A helical minibinder against a Pseudomonadota membrane associated protein

A lone tyrosine stands among the alanines, serines and arginines of a largely helical site on the target, a membrane associated protein from Pseudomonadota, or possibly one domain of it. Every structure and outcome described here was computed, and no affinity was measured.

Target sequence: MTTPVYDIHADVIDQLAGLSVGSALHSLRHQRDKVAVASQGSYDTLFDPALEGIGLDERLLVALYACRLAGADDLVAHYRARALVISVEAAQLAAAETGEPEQLPEGRLRAMLVFTRALTQRPVEGDKAAIEKLPAAGISTPAVVALSQLIAFVSYQLRVVAGLKAMRAAAAQ

Starting binder sequence: MKKSVIKKAKDQYKEVKTDLRSIKRFIRKIEKENKDTSEEVKKLLKSFEEFVETFKEEAEIFDKPP

Predicted starting complex, target first:
Amino acid sequence: MTTPVYDIHADVIDQLAGLSVGSALHSLRHQRDKVAVASQGSYDTLFDPALEGIGLDERLLVALYACRLAGADDLVAHYRARALVISVEAAQLAAAETGEPEQLPEGRLRAMLVFTRALTQRPVEGDKAAIEKLPAAGISTPAVVALSQLIAFVSYQLRVVAGLKAMRAAAAQ
Amino acid sequence: MKKSVIKKAKDQYKEVKTDLRSIKRFIRKIEKENKDTSEEVKKLLKSFEEFVETFKEEAEIFDKPP
């Protein structure tokens, strides 16, 4: 598996924040281009279909649910669109979008979404109980680490997009 | 530029710092409790650590509004 070459015109954070190449805010963000390259590289790696441990469908649903918990509607739409491209089951998509993972039967995805909620809301205290249930649901310790990294990245992504959108709105005044 | 919008942007970046710090501590706890980590996970951890290390450079975007 090789990391794609960075294409500034395909930067997902720029697209979600509405930053046009050539605009002042886009230029400001890209003054430290290595951060933009690294964040896009992380996105590409985390959602690479070849990444083992957790399926792409599960990663997209976890990302969607994390964004839903944060109220980041544009990112929910982004991850929903990707999930639809790979034909994620309607019941799974609905559970993630409505914020009710308990609607799913006991199993891997339900455990992952409950863990996502616990880690997002109470990273220090709430994670113990959720972690202890993951092996019984068939989720290995390396997969738990990967899942935690995904949740961390999505938290970063949605907040940077929100901040850039606020700066963009302020600059337009 | 409206001060309430700039403050909202800075608050978002503060939340990122808090979330990343908390999740990094959680991942380190898992690693301490389980020494057998796959090469794929190790590569992801290294990539994530590098990302966290460059995080504060992006914070300057919110300190230098256009």
């Amino acid at each position: 598996m090789t990391t794609p070459v960075y294409d500034i015109h395909a930067d997902v954070i720029d697209q979600l924040a509405g930053l046009s190449v050539g605009s002042a805010l886009h230029s400001l963000r890209h003054q430290r281009d290595k951060v933009a390259v690294a964040s896009q590289g992380s996105y590409d790696t985390l959602f690479d279909p070849a990444l083992e441990g957790i399926g792409l469908d599960e990663r997209l649903l976890v990302a969607l649910y994390a964004c839903r918990l944060a109220g980041a509607d544009d990112l929910v739409a982004h991850y929903r669109a990707r999930a639809l491209v790979i034909s994620v089951e309607a019941a799974q998509l609905a559970a993630a979008e409505t914020g009710e993972p308990e609607q799913l039967p006991e199993g891997r995805l339900r455990a992952m979404l409950v863990f996502t909620r616990a880690l997002t809301q109470r990273p220090v205290e709430g994670d113990k109980a959720a972690i202890e249930k993951l092996p019984a649901a068939g989720i290995s310790t390396p997969a738990v680490v990967a899942l935690s990294q995904l949740i961390a990245f999505v938290s970063y992504q949605l907040r940077v997009v929100a901040g850039l959108k606020a700066m963009r709105a302020a600059a337009a005044q | 530029m409206k001060k309430s919008v700039i403050k909202k942007a800075k608050d978002q970046y503060k939340e990122v710092k808090t979330d990343l710090r908390s999740i990094k501590r959680f991942i380190r706890k898992i690693e301490k409790e389980n020494k057998d980590t796959s090469e794929e996970v190790k590569k992801l951890l290294k990539s994530f650590e590098e990302f966290v290390e460059t995080f504060k450079e992006e914070a300057e975007i919110f300190d230098k509004p256009p």

The starting binder, 66 residues long, could not be placed reliably on the target. Each trial mutated the baseline, the best design up to that point. Mutated residues belong to the binder, and the partners they contact belong to the target.

1. In this model, Val5 to Ile, Glu58 to Lys and Pro65 to Leu appeared to leave the binder worse at binding. The mutations lay in the first helix, the second helix and a loop, respectively. Neither design had a dependable pose, so contacts could not explain the difference, and the starting sequence was kept.

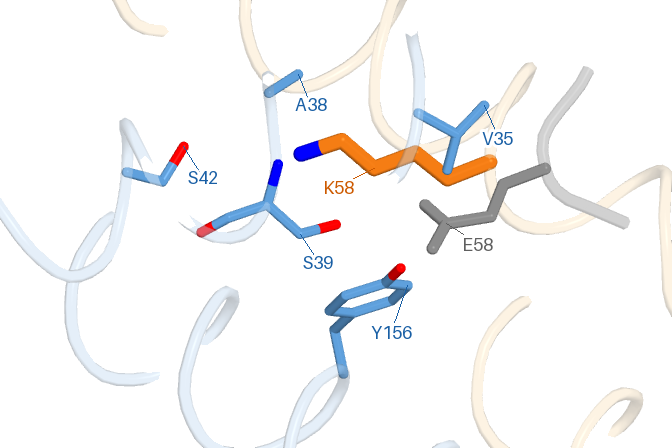
Glu58 to Lys near target Val35 and Tyr156, with the old binder laid onto the new pose, the old side chain gray, the new one orange and target residues blue. Only one of the repeated predictions is pictured each time, with dashes for its possible hydrogen bonds; a bond that most other predictions lack is treated as absent in the text.

2. Consider Ile30 to Tyr, which greatly improved predicted binding. The binder now had a definite pose, with this first-helix tyrosine lying against target Ile131, Thr141 and Val144. Its broad ring probably covered this mostly nonpolar patch better than isoleucine could. This design became the baseline.

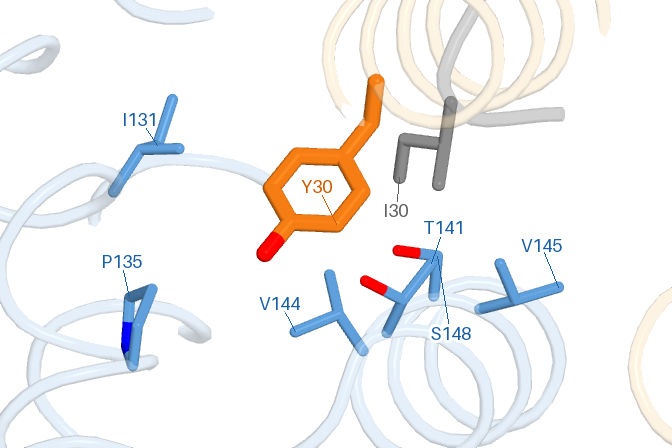
Ile30 to Tyr beside target Ile131, Thr141 and Val144.

3. Put simply, Glu15 to Lys, Asp19 to Glu, Ser38 to Phe and Phe62 to Tyr made the modelled binder stick far less tightly. No reliable pose remained. In the first helix, Glu15 had rested against target Arg159, while Asp19 had formed a salt bridge with it and a hydrogen bond to Ser155. Ser38 had grazed Pro142, and Phe62 had covered Val160 and Gly163. A lysine beside an arginine may have been repulsive, but no single cause was isolated. The set was discarded.

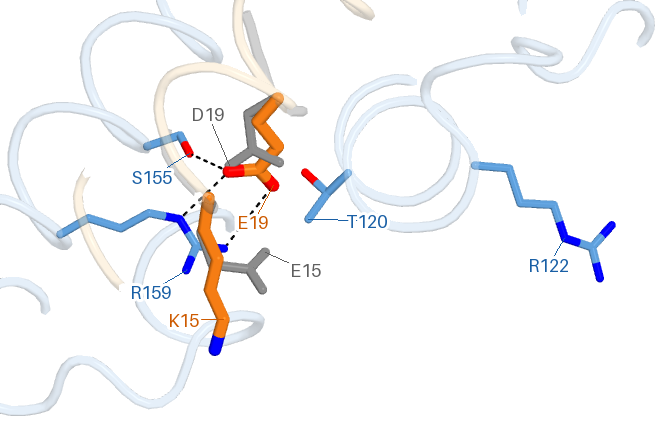
Asp19 to Glu and Glu15 to Lys near target Arg122, Ser155 and Arg159.

4. Versus the baseline, Val5 to Leu, Ile6 to Lys and Pro65 to Ala gave better predicted binding. Early in the first helix, Leu5 met target Ala169 and Ala170, where valine had met Ala166 and Ala170. Lys6 newly brushed Ala170, and Ala65 kept only a faint contact with Leu28. Leucine's longer reach and preference for helices may have helped, though it was not tested alone. All three were kept.

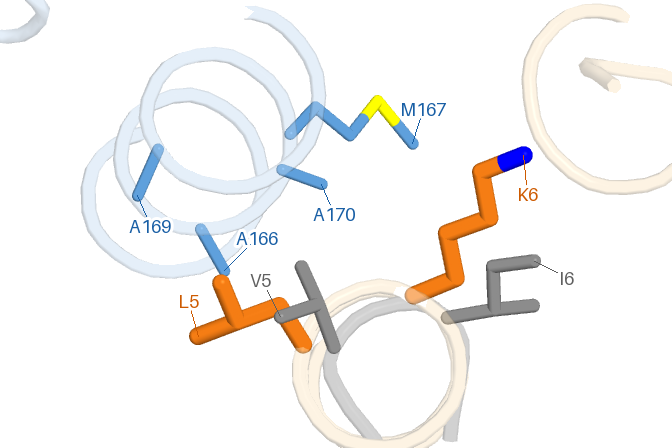
Val5 to Leu and Ile6 to Lys near target Ala166, Ala169 and Ala170.

5. The variant with Gln12 to Tyr and Glu58 to Asp, set against the baseline, was a much weaker binder in the model. Tyr12 touched the same target residues as glutamine: Arg159, Ala162 and Gly163. The shorter Asp58 kept a hydrogen bond to Tyr156 but lost Val160 and a salt bridge with Arg29. The ring may have been too bulky so near the target helix, though the two effects were not separated. The pair was rejected.

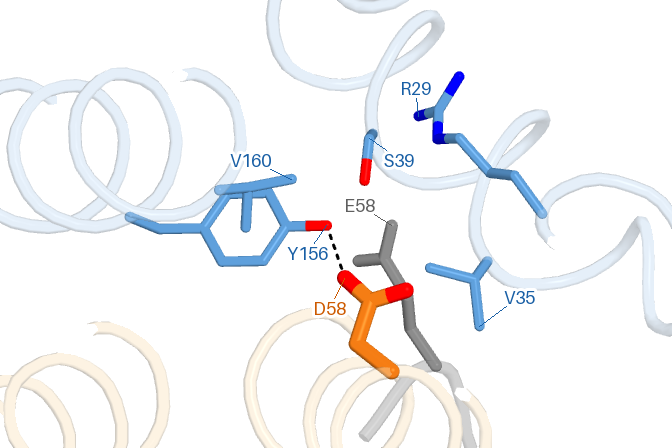
Glu58 to Asp near target Arg29, Tyr156 and Val160.

6. In this model, Met1 to Ser, Phe55 to Tyr, Lys56 to Ile and Glu58 to Asp appeared to leave the binder better at binding. In the second helix, Phe55 had leaned only on target Tyr156, whereas Tyr55 also reached Phe153 and hydrogen-bonded to Ser42. Its hydroxyl plausibly suited this polar edge of an aromatic patch. Ser1 grazed Gln173, and Ile56 made no lasting contact. Asp58 retained the Arg29 salt bridge this time, suggesting that aspartate alone had not caused the previous loss. All four were carried forward.

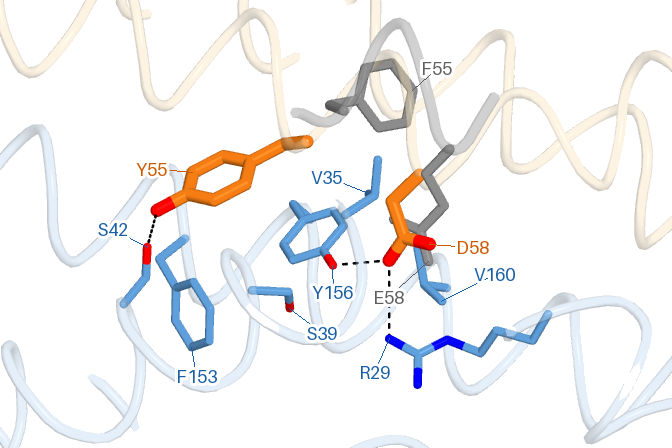
Glu58 to Asp and Phe55 to Tyr near target Arg29, Ser42, Phe153 and Tyr156.

7. Consider Phe48 to Ala, which worsened predicted binding. The ring, on the second helix, had covered target Gln149 and Ala152, while alanine reached only Gln149. Elsewhere, binder Asp19 lost its hydrogen bond to Ser155. In this pose the ring probably filled space that a methyl group could not, and phenylalanine stayed.

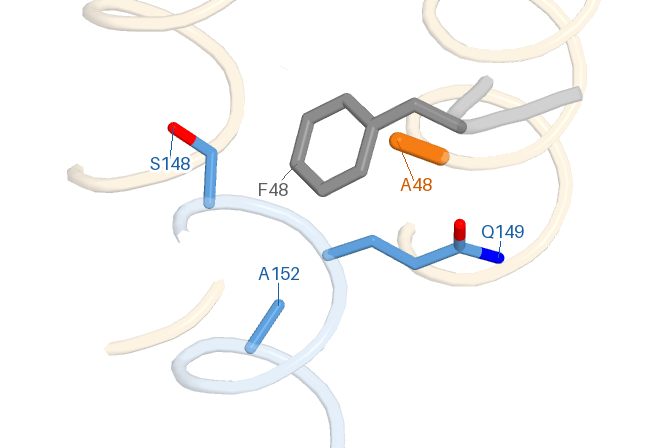
Phe48 to Ala beside target Gln149 and Ala152.

8. Put simply, Gln12 to Asp, Asp36 to Ser and Tyr55 to Ile made the modelled binder stick much less tightly. Asp12 only skimmed target Arg159 and left Ala162 and Gly163, despite its complementary charge. Ile55 kept Tyr156 but gave up Ser42 and Phe153, while Ser36, in the loop, still met Thr141. Shorter side chains at 12 and 55 probably left gaps. None was adopted.

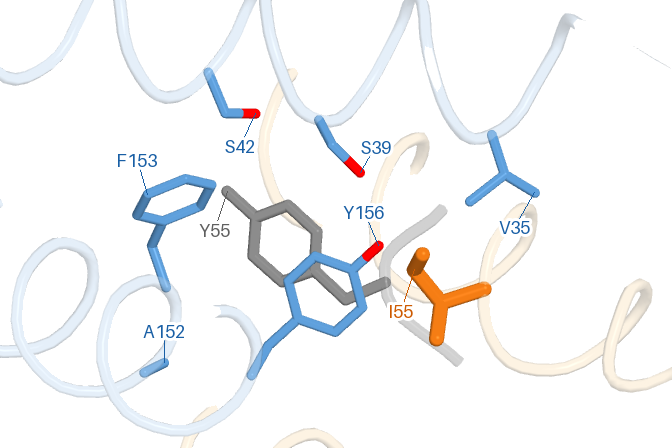
Tyr55 to Ile near target Ser42, Phe153 and Tyr156.

9. Versus the baseline, Leu5 to Ile, Asp19 to Asn, Ile27 to His and Phe48 to Leu gave far worse predicted binding. Neutral Asn19 lost salt bridges to target Arg122 and Arg159 and the hydrogen bond to Ser155, a likely cost. Ile5 traded Ala169 and Gln173 for Ala166, and Leu48 fell short of Ala152. His27 gained a hydrogen bond to Ser148, but the set was dropped.

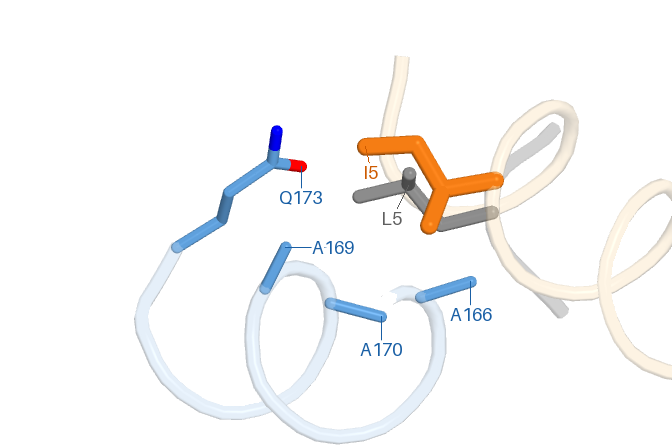
Leu5 to Ile near target Ala166, Ala169, Ala170 and Gln173.

10. The variant with Ser1 to Asp, Glu15 to Pro, Glu57 to Gln and Glu60 to Ser, set against the baseline, was a far weaker binder in the model. Both second-helix glutamates had formed salt bridges with target Arg32, and their replacements offered only hydrogen bonds. Asp1 lost a faint contact with Gln173. Pro15 still touched Arg159, but proline lacks a backbone amide hydrogen and may have distorted the first helix. The baseline stood.

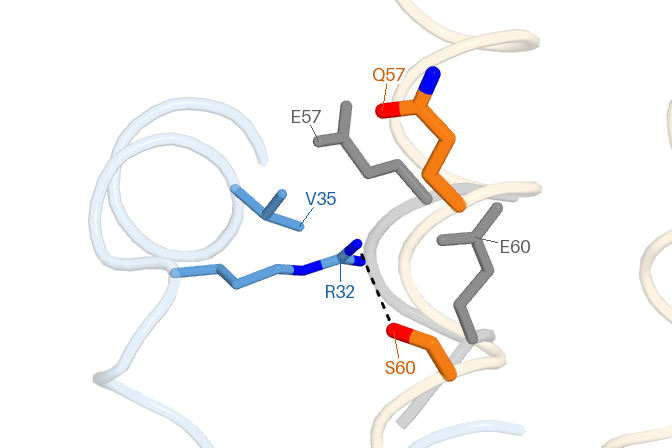
Glu57 to Gln and Glu60 to Ser near target Arg32 and Val35.

11. In this model, Asn34 to Ser, Phe48 to Ala and Tyr55 to Trp appeared to leave the binder much worse at binding. Trp55 added contact with target Ala152, which Ala48 had vacated, but lost the hydrogen bond to Ser42. Ser34, in the loop, merely brushed Thr141. The larger ring apparently did not make up for the missing hydroxyl and phenylalanine, and all three were set aside.

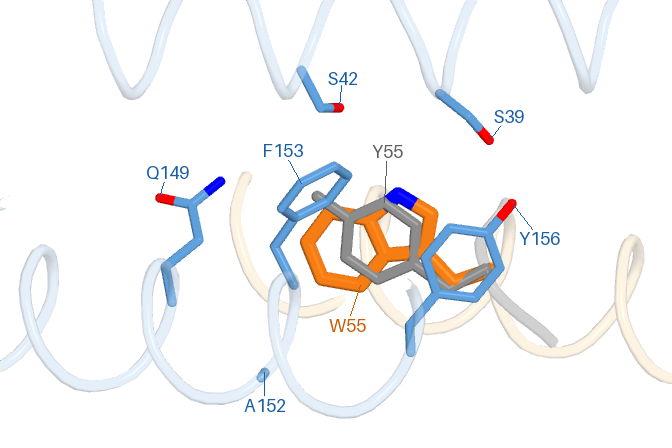
Tyr55 to Trp near target Ser42, Ala152, Phe153 and Tyr156.

12. Consider Val16 to His with Asp19 to Glu, which sharply worsened predicted binding. The binder could no longer be placed with confidence. Val16 had sat against target Arg159, and Asp19 had linked Arg122, Arg159 and Ser155. Since glutamate preserves the charge, its extra length or the histidine's bulk may have crowded this spot. Neither was kept.

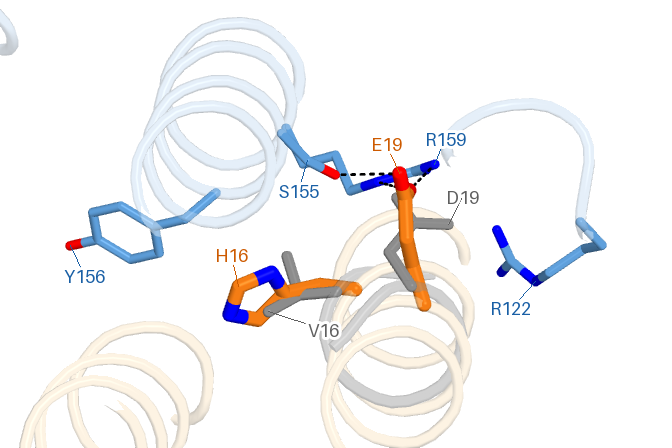
Asp19 to Glu and Val16 to His near target Arg122, Ser155 and Arg159.

13. Put simply, Asn34 to Thr, Phe48 to Ala and Phe51 to Glu made the modelled binder stick far less tightly. The pose shifted, and Ala48 had no stable partner. Phe51 had lightly touched target Ser42 and Gln149, whereas Glu51 lay against Ala38 without a salt bridge. Thr34 settled on Thr141. Removing two rings and adding a charge probably undermined the second helix's nonpolar face. The baseline was unchanged.

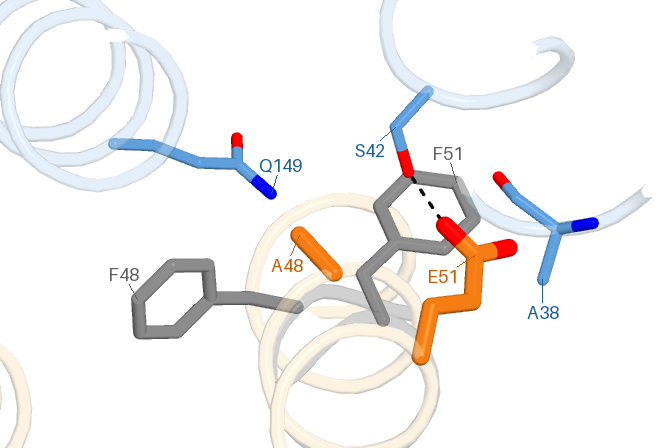
Phe51 to Glu and Phe48 to Ala near target Ala38, Ser42 and Gln149, with the old binder laid onto the new pose.

14. Versus the baseline, Asn34 to Ser and Thr54 to Val gave better predicted binding. Ser34 now rested on target Thr141, which asparagine had only grazed. In the second helix, Val54 exchanged threonine's glancing contacts with Val35, Ala38 and Ser39 for firmer contact with Ala38. A methyl in place of a hydroxyl plausibly suited that alanine, though the credit could not be divided. Both were retained.

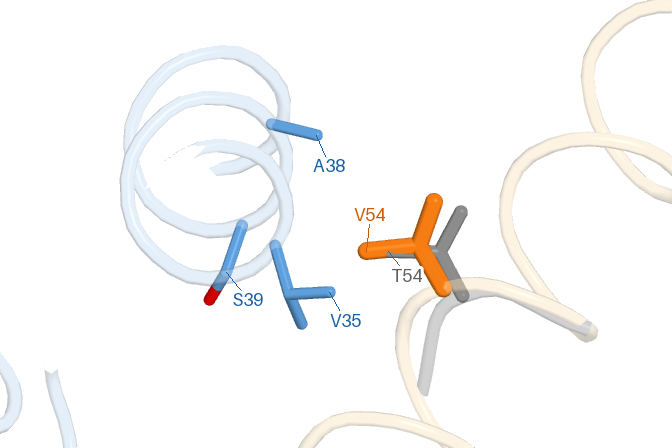
Thr54 to Val near target Val35, Ala38 and Ser39.

15. The variant with Val16 to Ala, Val41 to Ala, Phe48 to Ala and Phe62 to Leu, set against the baseline, was a stronger binder in the model. All four side chains shrank, and the pose shifted. Ala16 still met target Arg159, Ala41 kept Thr141 but left Pro142, and Ala48 touched Val145 and Gln149. Leu62 kept Val160, gained Tyr156 and gave up Gly163, Leu164 and Met167. Binder Leu20 also reached Tyr156. Ala48 had been unfavorable alone, so trimming several positions together probably allowed a different fit. This became the baseline.

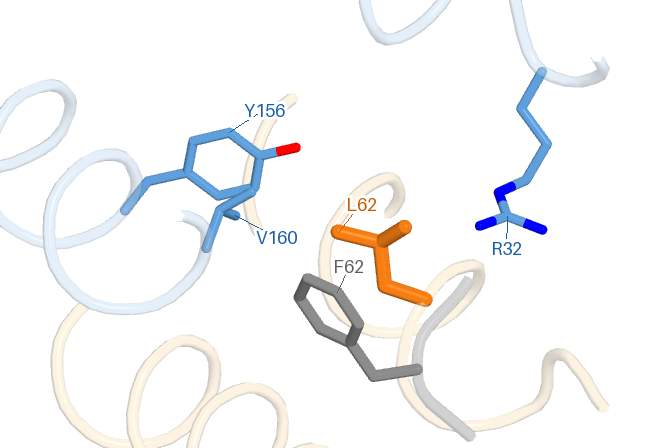
Phe62 to Leu near target Tyr156 and Val160, with the old binder laid onto the new pose.

16. In this model, Asp58 to Gly appeared to leave the binder no better or worse at binding. Aspartate had lain against target Val35 and Tyr156, by now without a salt bridge, and glycine scarcely reached either. The side chain seemingly contributed little in this pose, but Asp58 stayed.

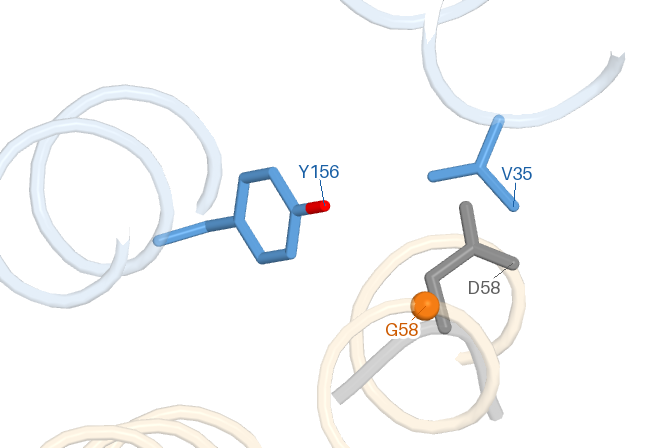
Asp58 to Gly beside target Val35 and Tyr156.

17. Consider Thr18 to Lys, which left predicted binding about the same. Threonine, in the first helix, had rested against target Arg122, while lysine made only slight contact. The flexible chain could presumably keep its charge away from the arginine. Thr18 was retained.

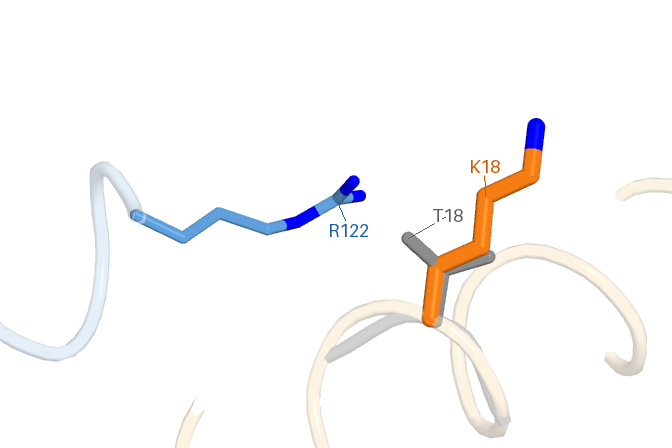
Thr18 to Lys beside target Arg122.

The best design came from trial 15. It had a confidently modelled interface and was predicted to bind far better than the start.

Final binder sequence: SKKSLKKKAKDQYKEAKTDLRSIKRFIRKYEKESKDTSEEAKKLLKSAEEFVEVYIEDAEILDKAP

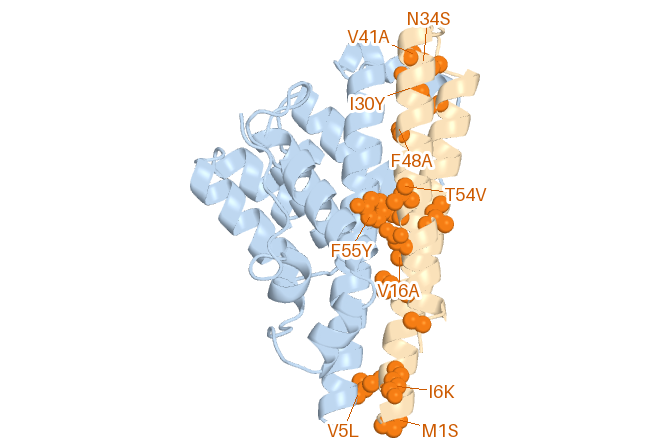
The final complex, with the target pale blue, the binder pale orange and side chains that differ from the start as orange spheres.

The predictions favored two helices supported at several points. The clearest gain came from tyrosine at binder position 30, against target Ile131, Thr141 and Val144, with Ile23 and Phe26 covering neighboring nonpolar surface. Less certainly, because they changed only in groups, the predictions favored Asp19 between target Arg122 and Arg159, Gln12 beside Arg159, and Leu5 on Ala169 and Ala170. On the second helix they favored Tyr55, whose ring met target Phe153 and Tyr156 while it hydrogen-bonded to Ser42, along with Phe51 and nonpolar residues at 54 and 62. Small side chains at 16, 41 and 48 were favored as a set with Leu62, while 18 and 58 tolerated change in the final pose.

The predictions argued against shrinking position 48 alone. They also disfavored combinations that lengthened or neutralized Asp19, replaced Gln12 or Tyr55, put proline or lysine at 15, histidine at 16 or glutamate at 51, or removed the acids facing target Arg32.